# Mutating a minibinder against a nuclear transport factor 2 family protein

The site on this nuclear transport factor 2 family protein from Lutimonas poses a mixed chemical problem. Its strands present aromatic and aliphatic side chains interspersed with polar ones, and the surrounding loops carry charges. A binder must cover the greasy surface without stranding the polar groups. Here a 68-residue minibinder meets it with two helices.

Target sequence: MKKVLLFALLLFIVPSCQNKSPERFKTASAEIDLLKKGLTDYENANWEEWFKQYADSAKIFQNTWSQFESPEGVMKRHQELITKLLSYSFDKENLFFEQVIDDKGRTWVNFWGLWTGKLKANEKIIEIPVHLNFQFINGKIVKEYGYWDTIQLYEELKKAEFVSSHKVAEEDSKMAP

Starting binder: MMTEEEREEERRERRRMWLHQRFTRYFMKMMRAKKDDGDDELDEEKLEKFREMYYNFMYSDDADDDFS

A model of the two together, with the target as the first chain:
Amino acid sequence: MKKVLLFALLLFIVPSCQNKSPERFKTASAEIDLLKKGLTDYENANWEEWFKQYADSAKIFQNTWSQFESPEGVMKRHQELITKLLSYSFDKENLFFEQVIDDKGRTWVNFWGLWTGKLKANEKIIEIPVHLNFQFINGKIVKEYGYWDTIQLYEELKKAEFVSSHKVAEEDSKMAP
Amino acid sequence: MMTEEEREEERRERRRMWLHQRFTRYFMKMMRAKKDDGDDELDEEKLEKFREMYYNFMYSDDADDDFS
């Protein structure tokens, strides 16, 4: 009798290792699907389609907590950067999306990815880990925060401009005299 | 010429940028380890701990949410 009771107690006290993740975290959602399409639009330079994921009044904060740009402003910066690249993409093996519901019931998506770009001037390959947060209302992005190390790309673009400047100076620039 | 309030705000901005980059580097290490070990999924225990730390950093406090 005591041995049977001990077995029953052991079976009942085996701890559940089930992690009860709050329903606030999802790796599949309509918002995530929209962002995956947005990523494809970005990679294909489909700016008209890329722009449609944003609400008209969306605020995009890039490496700042306090200063934002409109989607149009960010699009123009993307277009300018791309003129200096032979190719750019996010590494498909290093993508992660996760939808999060915050304490106020707001819908966010976290993104982590590895951005890769190849410079036109010297064909150097730059790899940058990128983190983004997107807040959604009614299926549109209303806020976006982005953080990444900006130093490497800045320095490599400056080196590339210096080399191009020297080459133009040697090849007889047509800038008036 | 910066005021003390402007200097403090700059320090907060740098700290937030630093923390975001640290979270990003840590996450990319988890992705790299998964790939190197030939695993199909991230280590669930590490991912759960990361997820909770990041949530508390980013989503659980609305003190700086002047844009909400």
């Amino acid at each position: 009798m005591k041995k049977v009771l001990l077995f029953a107690l052991l079976l009942f006290i085996v701890p559940s290792c089930q992690n009860k993740s709050p329903e606030r975290f999802k790796t599949a959602s309509a918002e995530i699907d929209l962002l995956k399409k947005g990523l494809t639009d970005y990679e294909n330079a489909n700016w008209e389609e890329w722009f449609k994921q944003y609400a008209d009044s969306a605020k995009i904060f890039q490496n700042t907590w306090s200063q934002f740009e409109s989607p149009e402003g960010v699009m123009k910066r993307h277009q300018e950067l791309i003129t200096k690249l032979l190719s750019y993409s996010f590494d498909k093996e290093n993508l992660f999306f996760e939808q999060v519901i915050d304490d106020k019931g707001r819908t966010w998506v976290n993104f982590w990815g590895l951005w890769t770009g190849k410079l036109k001037a010297n064909e150097k390959i730059i790899e940058i880990p990128v983190h983004l947060n997107f807040q959604f209302i009614n299926g549109k992005i209303v806020k976006e925060y982005g953080y990444w190390d900006t130093i490497q790309l800045y320095e490599e673009l400056k080196k590339a401009e210096f080399v191009s400047s020297h080459k133009v100076a040697e090849e007889d620039s047509k800038m008036a005299p | 010429m910066m005021t003390e309030e402007e200097r403090e705000e700059e320090r907060r901005e740098r700290r937030r940028m630093w923390l975001h980059q640290r979270f990003t580097r840590y996450f990319m290490k988890m992705m790299r380890a998964k790939k190197d070990d030939g695993d199909d999924e991230l280590d669930e225990e590490k991912l759960e701990k990361f997820r909770e730390m990041y949530y508390n950093f980013m989503y659980s406090d609305d003190a700086d949410d002047d844009f909400s």

All structures and binding effects below are computed and would need experiments to confirm them. Each trial mutates the working design, the best binder so far.

## Trial 1: M17→V

Binder M17, in helix 1, packs against target N63. With M17→V, predicted binding goes down. Valine touches target T64 and Y147 instead. Its β-branched shape, less suited to a helix, may contribute to the loss. M17 stays.

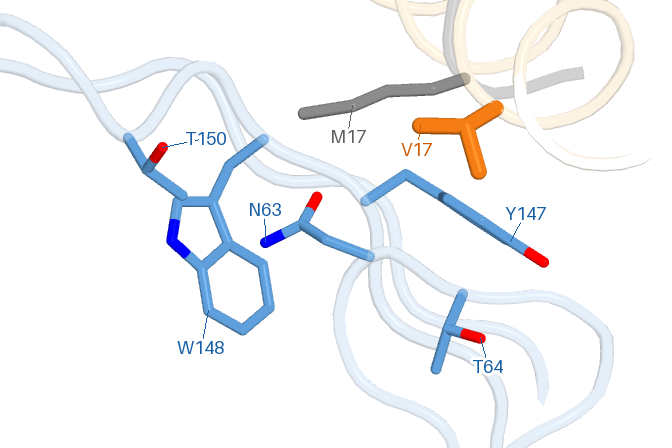
M17→V near target N63, T64 and Y147, with the old side chain gray, the new one orange and target residues blue. Throughout, dashed lines are the polar contacts of just the one model drawn; the text follows the consensus of the predictions, so the two can differ.

## Trial 2: Y59→Q

Binder Y59, in helix 2, lies against target V100, D102, W108 and N110 and hydrogen-bonds to N110 and N133. Next to the working design, the Y59→Q variant is predicted to bind worse. Glutamine only grazes target R24 and D103, and the binder shifts. New bonds, including a salt bridge from binder K35 to target E93, apparently fall short of compensating in this pose. Y59 stays.

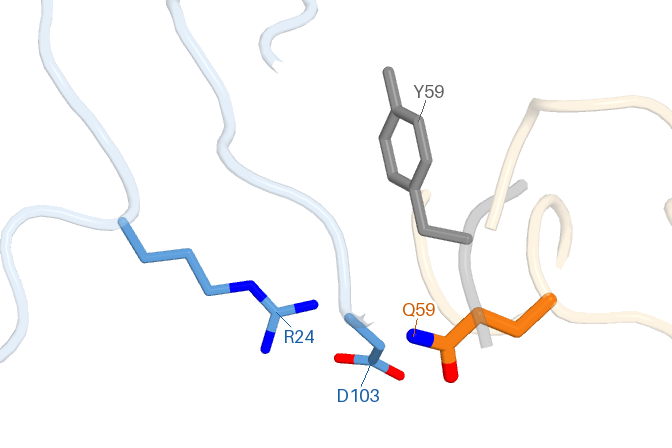
Y59→Q near target R24 and D103, with the old binder laid onto the new pose.

## Trial 3: T24→S and F67→D

Binder T24, in helix 1, sits against target W112, P129 and H131, while F67 in the tail has no steady contact. The computed effect is strongly unfavorable for binding. S24 merely brushes W112 and H131, and D67 stays free. Losing threonine's methyl group could loosen the packing, but neither mutation is tested alone. Both are dropped.

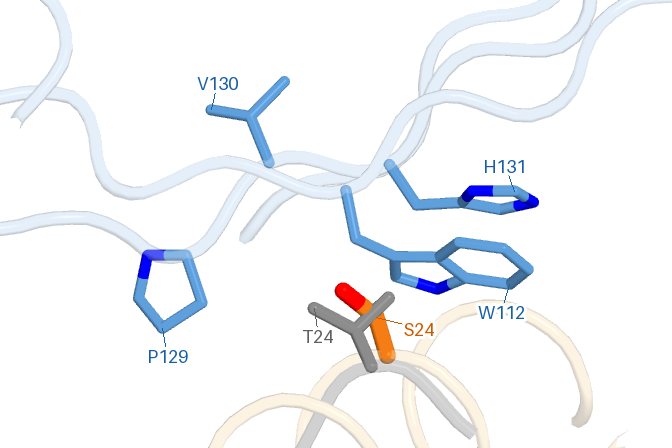
T24→S beside target W112, P129 and H131.

## Trial 4: E52→K and S60→D

Binder E52, in helix 2, grazes target F25, and S60, just past that helix, grazes target D103. With this pair, predicted binding falls. Neither new residue holds a contact, and binder Y54 loses its hydrogen bond to target N133. D60 may be repelled by D103, though this trial cannot separate the mutations. Neither is kept.

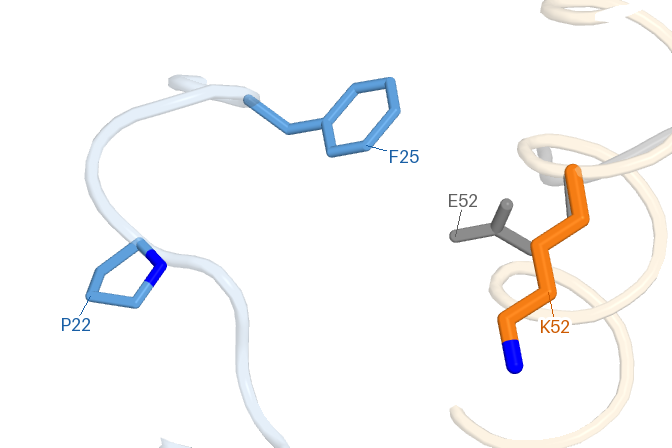
E52→K near target P22 and F25.

## Trial 5: M31→K

Binder M31, in helix 1, rests on target N94. Compared with the working design, the lysine variant is expected to bind less well. K31 still meets N94 and adds a hydrogen bond to the backbone of target E93. Stripping water from its charge may cost more than that bond returns. M31 stays.

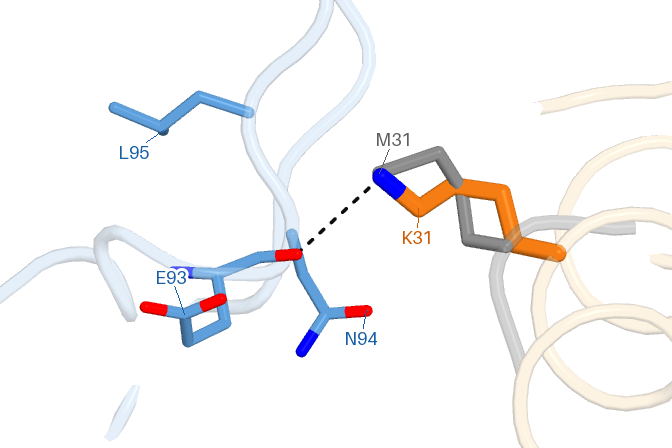
M31→K beside target E93, N94 and L95.

## Trial 6: E52→K

The mutation of binder E52, which skims target F25, now comes alone. Its computed effect is about neutral. K52 makes no lasting contact, so charge here seems to matter little. That points to S60→D, alone or in combination, as the liability in trial 4. The working design is unchanged.

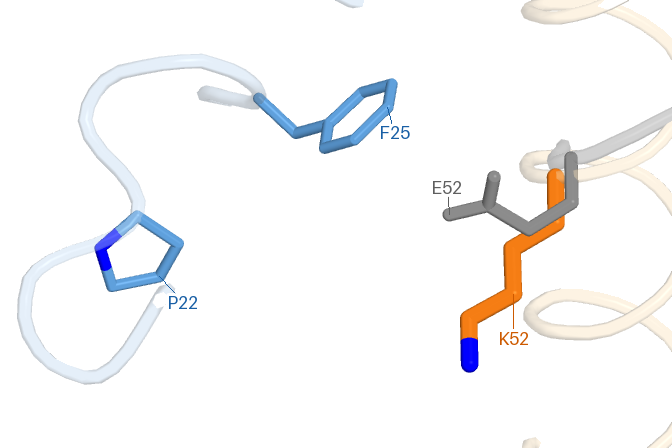
E52→K near target P22 and F25.

## Trial 7: F27→L and Y59→R

Binder F27, in helix 1, packs against target F96 and W112, and Y59 covers the patch around target W108 and N110. Predicted binding drops with the two mutations. Leucine keeps both aromatic partners, but arginine finds no steady contact and the pose moves. Either the smaller side chain at 27 or the disturbance at 59 could be responsible. Both are discarded.

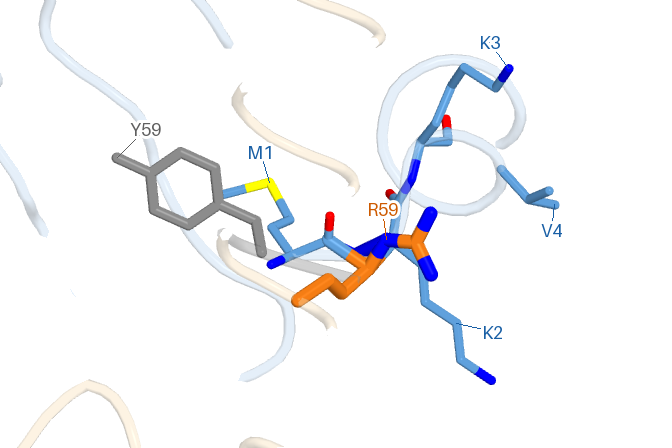
Y59→R with target M1, K2, K3 and V4, the old binder laid onto the new pose.

## Trial 8: F27→E and F67→A

Binder F27 lies against target F96 and W112, while F67 has no regular partner. Next to the working design, this variant is predicted to bind far worse. No reliable pose emerges, so contacts cannot be read. A carboxylate against aromatic rings is a plausible cause, although F67→A may contribute. Neither is kept.

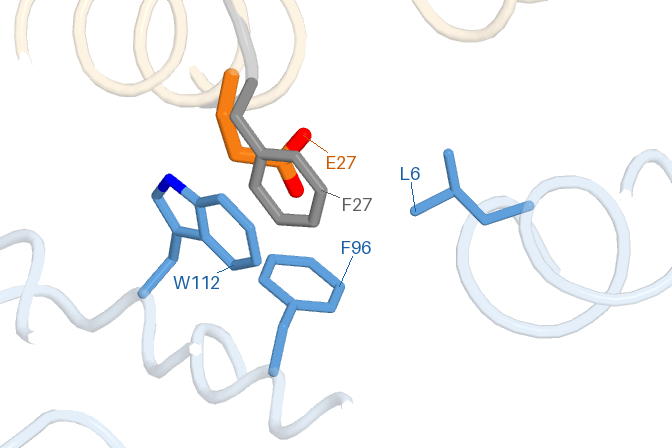
F27→E with target L6, F96 and W112.

## Trial 9: Q21→F

Binder Q21, in helix 1, only just reaches target W148 and D149. The modelled effect of phenylalanine is favorable for binding. F21 packs against target Y147, W148 and D149, and binder F67 settles on target W65, while binder M17 leaves N63. The ring probably covers surface that glutamine left underused. Q21→F enters the working design.

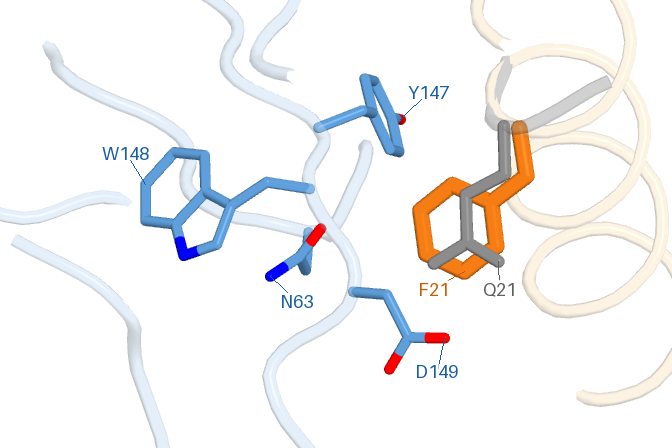
Q21→F beside target Y147, W148 and D149.

## Trial 10: Y55→D and Y59→I

Binder Y55, in helix 2, packs against target R24, F25, V100, D102 and D103, hydrogen-bonding to R24 and D103. Y59 covers the adjoining patch. With both replaced, predicted binding falls steeply, and the model cannot place the binder with confidence. Removing both rings while bringing a negative charge toward D102 and D103 is a likely cause, but the blame cannot be divided. Both tyrosines stay.

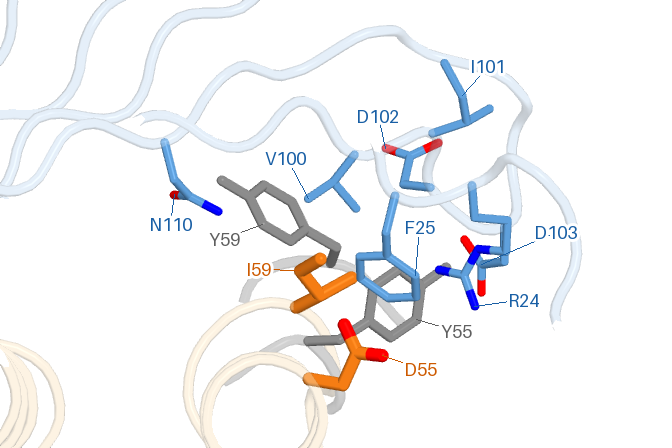
Y55→D and Y59→I with target R24, F25, V100, D102, D103 and N110.

## Trial 11: Y59→E

Binder Y59 still packs around target W108 and hydrogen-bonds to N110 and N133. The glutamate variant is predicted to bind about as well as the working design. E59 holds no contact and the pose shifts, with binder E9 bonding to target W65 and binder M17 and F21 reaching target N63.

These gains may offset the loss, and F21 was absent in trial 2. Still, the contacts do not clearly explain why glutamate is tolerated where glutamine was not. Y59 is retained.

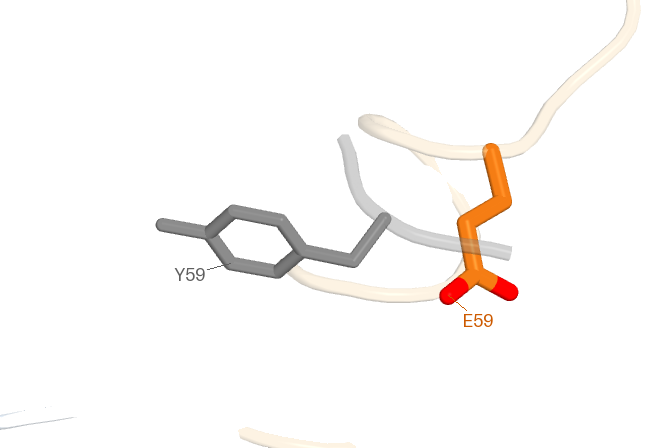
Y59→E, with the old binder laid onto the new pose and no target residue close enough to draw.

## Trial 12: F21→Q and M28→F

Binder F21 lies against target Y147, W148 and D149, and M28, also in helix 1, against W112, G113 and P129. The computed effect is roughly neutral. Q21 has no stable contact, while F28 keeps methionine's partners and adds target N94 and L114. Since reverting position 21 undoes a predicted gain, the broader packing at 28 probably makes up the difference. The working design keeps F21 and M28.

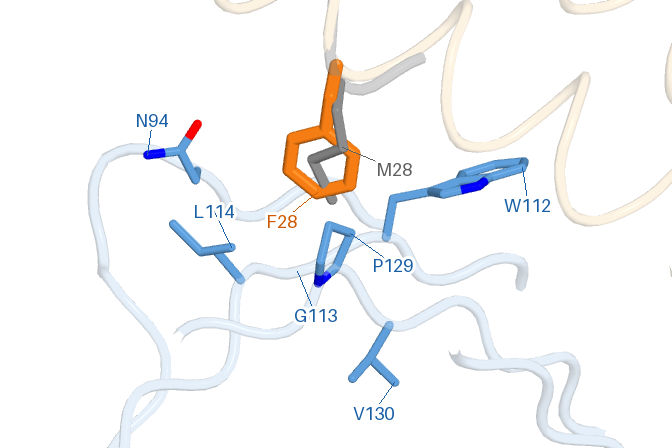
M28→F among target N94, W112, G113, L114 and P129.

## Trial 13: F27→Y

Binder F27 packs on target F96 and W112. With a hydroxyl added to its ring, predicted binding goes down sharply. Y27 keeps both partners and hydrogen-bonds to the backbone of target N94, but binder L42 loses F96, and contacts slip elsewhere too. The site may accommodate the polar tip only by disturbing its neighbors. F27 stays.

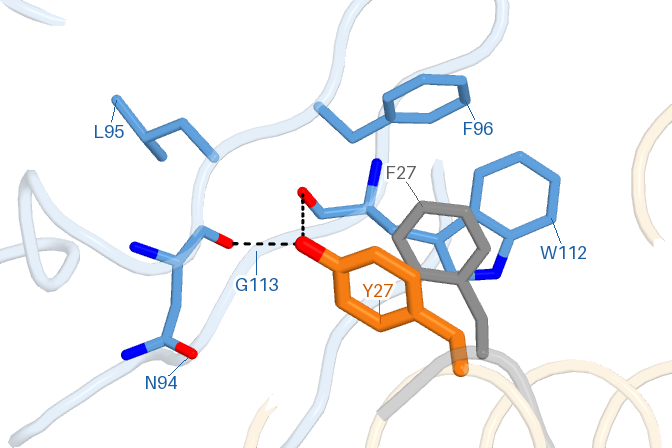
F27→Y beside target N94, F96 and W112.

## Trial 14: H20→Q and S68→P

Binder H20, in helix 1, packs against target H131 and Y147, and the terminal S68 grazes target K143. Next to the working design, this variant is predicted to bind better. Q20 both packs against Y147 and hydrogen-bonds to it, while P68 has no steady contact. Binder M31 also gains target L95, though M28 leaves W112. The flexible amide's new bond is a plausible source of the gain, but neither mutation is isolated. Both are carried forward.

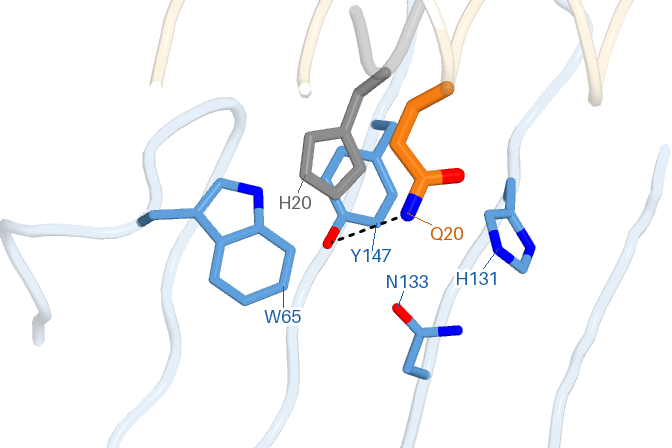
H20→Q near target H131, N133 and Y147.

## Trial 15: M28→L and M31→L

Binder M28 now touches target N94, L114 and P129, and M31 touches N94 and L95. The modelled effect of the leucines is unfavorable for binding. L28 lies against W112, G113 and P129, L31 makes only glancing contacts, and binder Q20 loses its bond to Y147. Leucine may lack methionine's reach at either position. Both methionines stay.

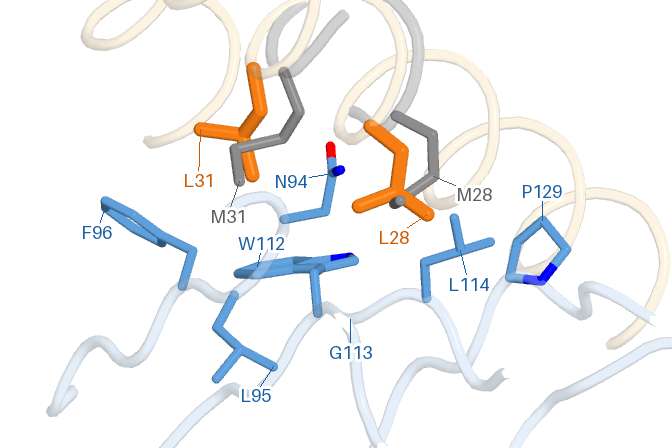
M28→L and M31→L near target N94, L95, W112 and P129.

## Trial 16: M28→L and D66→P

Binder M28 spans target N94, L114 and P129, while D66 in the tail has no fixed partner. With this pair, predicted binding declines. L28 retains only P129, P66 brushes target W65, and the Q20–Y147 bond is lost again. The shared M28→L is a reasonable suspect, though it never appears alone. Neither mutation is kept.

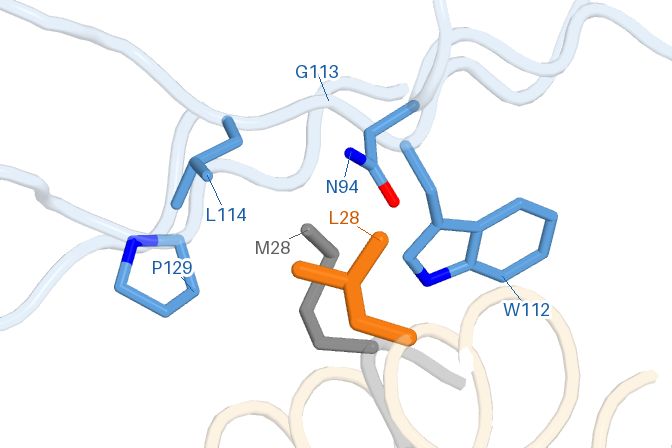
M28→L near target N94, L114 and P129.

## The resulting design

The best design overall comes from trial 14 and carries H20→Q, Q21→F and S68→P. It is predicted to bind better than the start, with a confidently modelled interface.

Final binder: MMTEEEREEERRERRRMWLQFRFTRYFMKMMRAKKDDGDDELDEEKLEKFREMYYNFMYSDDADDDFP

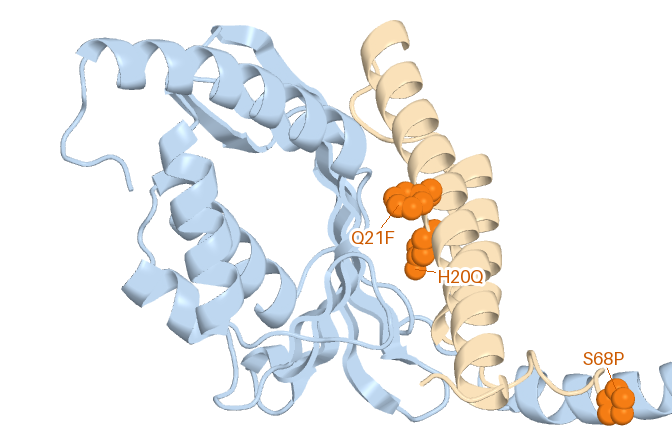
The final complex, with the target pale blue, the binder pale orange and side chains that differ from the start as orange spheres.

## What this target wants

On binder helix 1, the predictions favor phenylalanine at 27 against target F96 and W112, and at 21 against W148. They also favor a long or broad nonpolar side chain at 28 and methionine at 17 and 31. Glutamine at 20, bonding to target Y147, and threonine at 24 are supported only by paired mutations.

On helix 2, the best model uses Y54, Y55 and Y59 to combine ring packing with hydrogen bonds, although position 59 tolerates glutamate in a shifted pose. Binder E13 bonds to the target's T64–S66 loop, R51 pairs with target E98, and L42, L47 and F50 cover F96 and W112, but these binder positions go untested.

The predictions argue against a polar group at 27, lysine at 31, valine at 17, replacing Y55 and Y59 together, and probably leucine at 28 or aspartate at 60. They favor preserving nonpolar packing over gaining a hydrogen bond at its expense.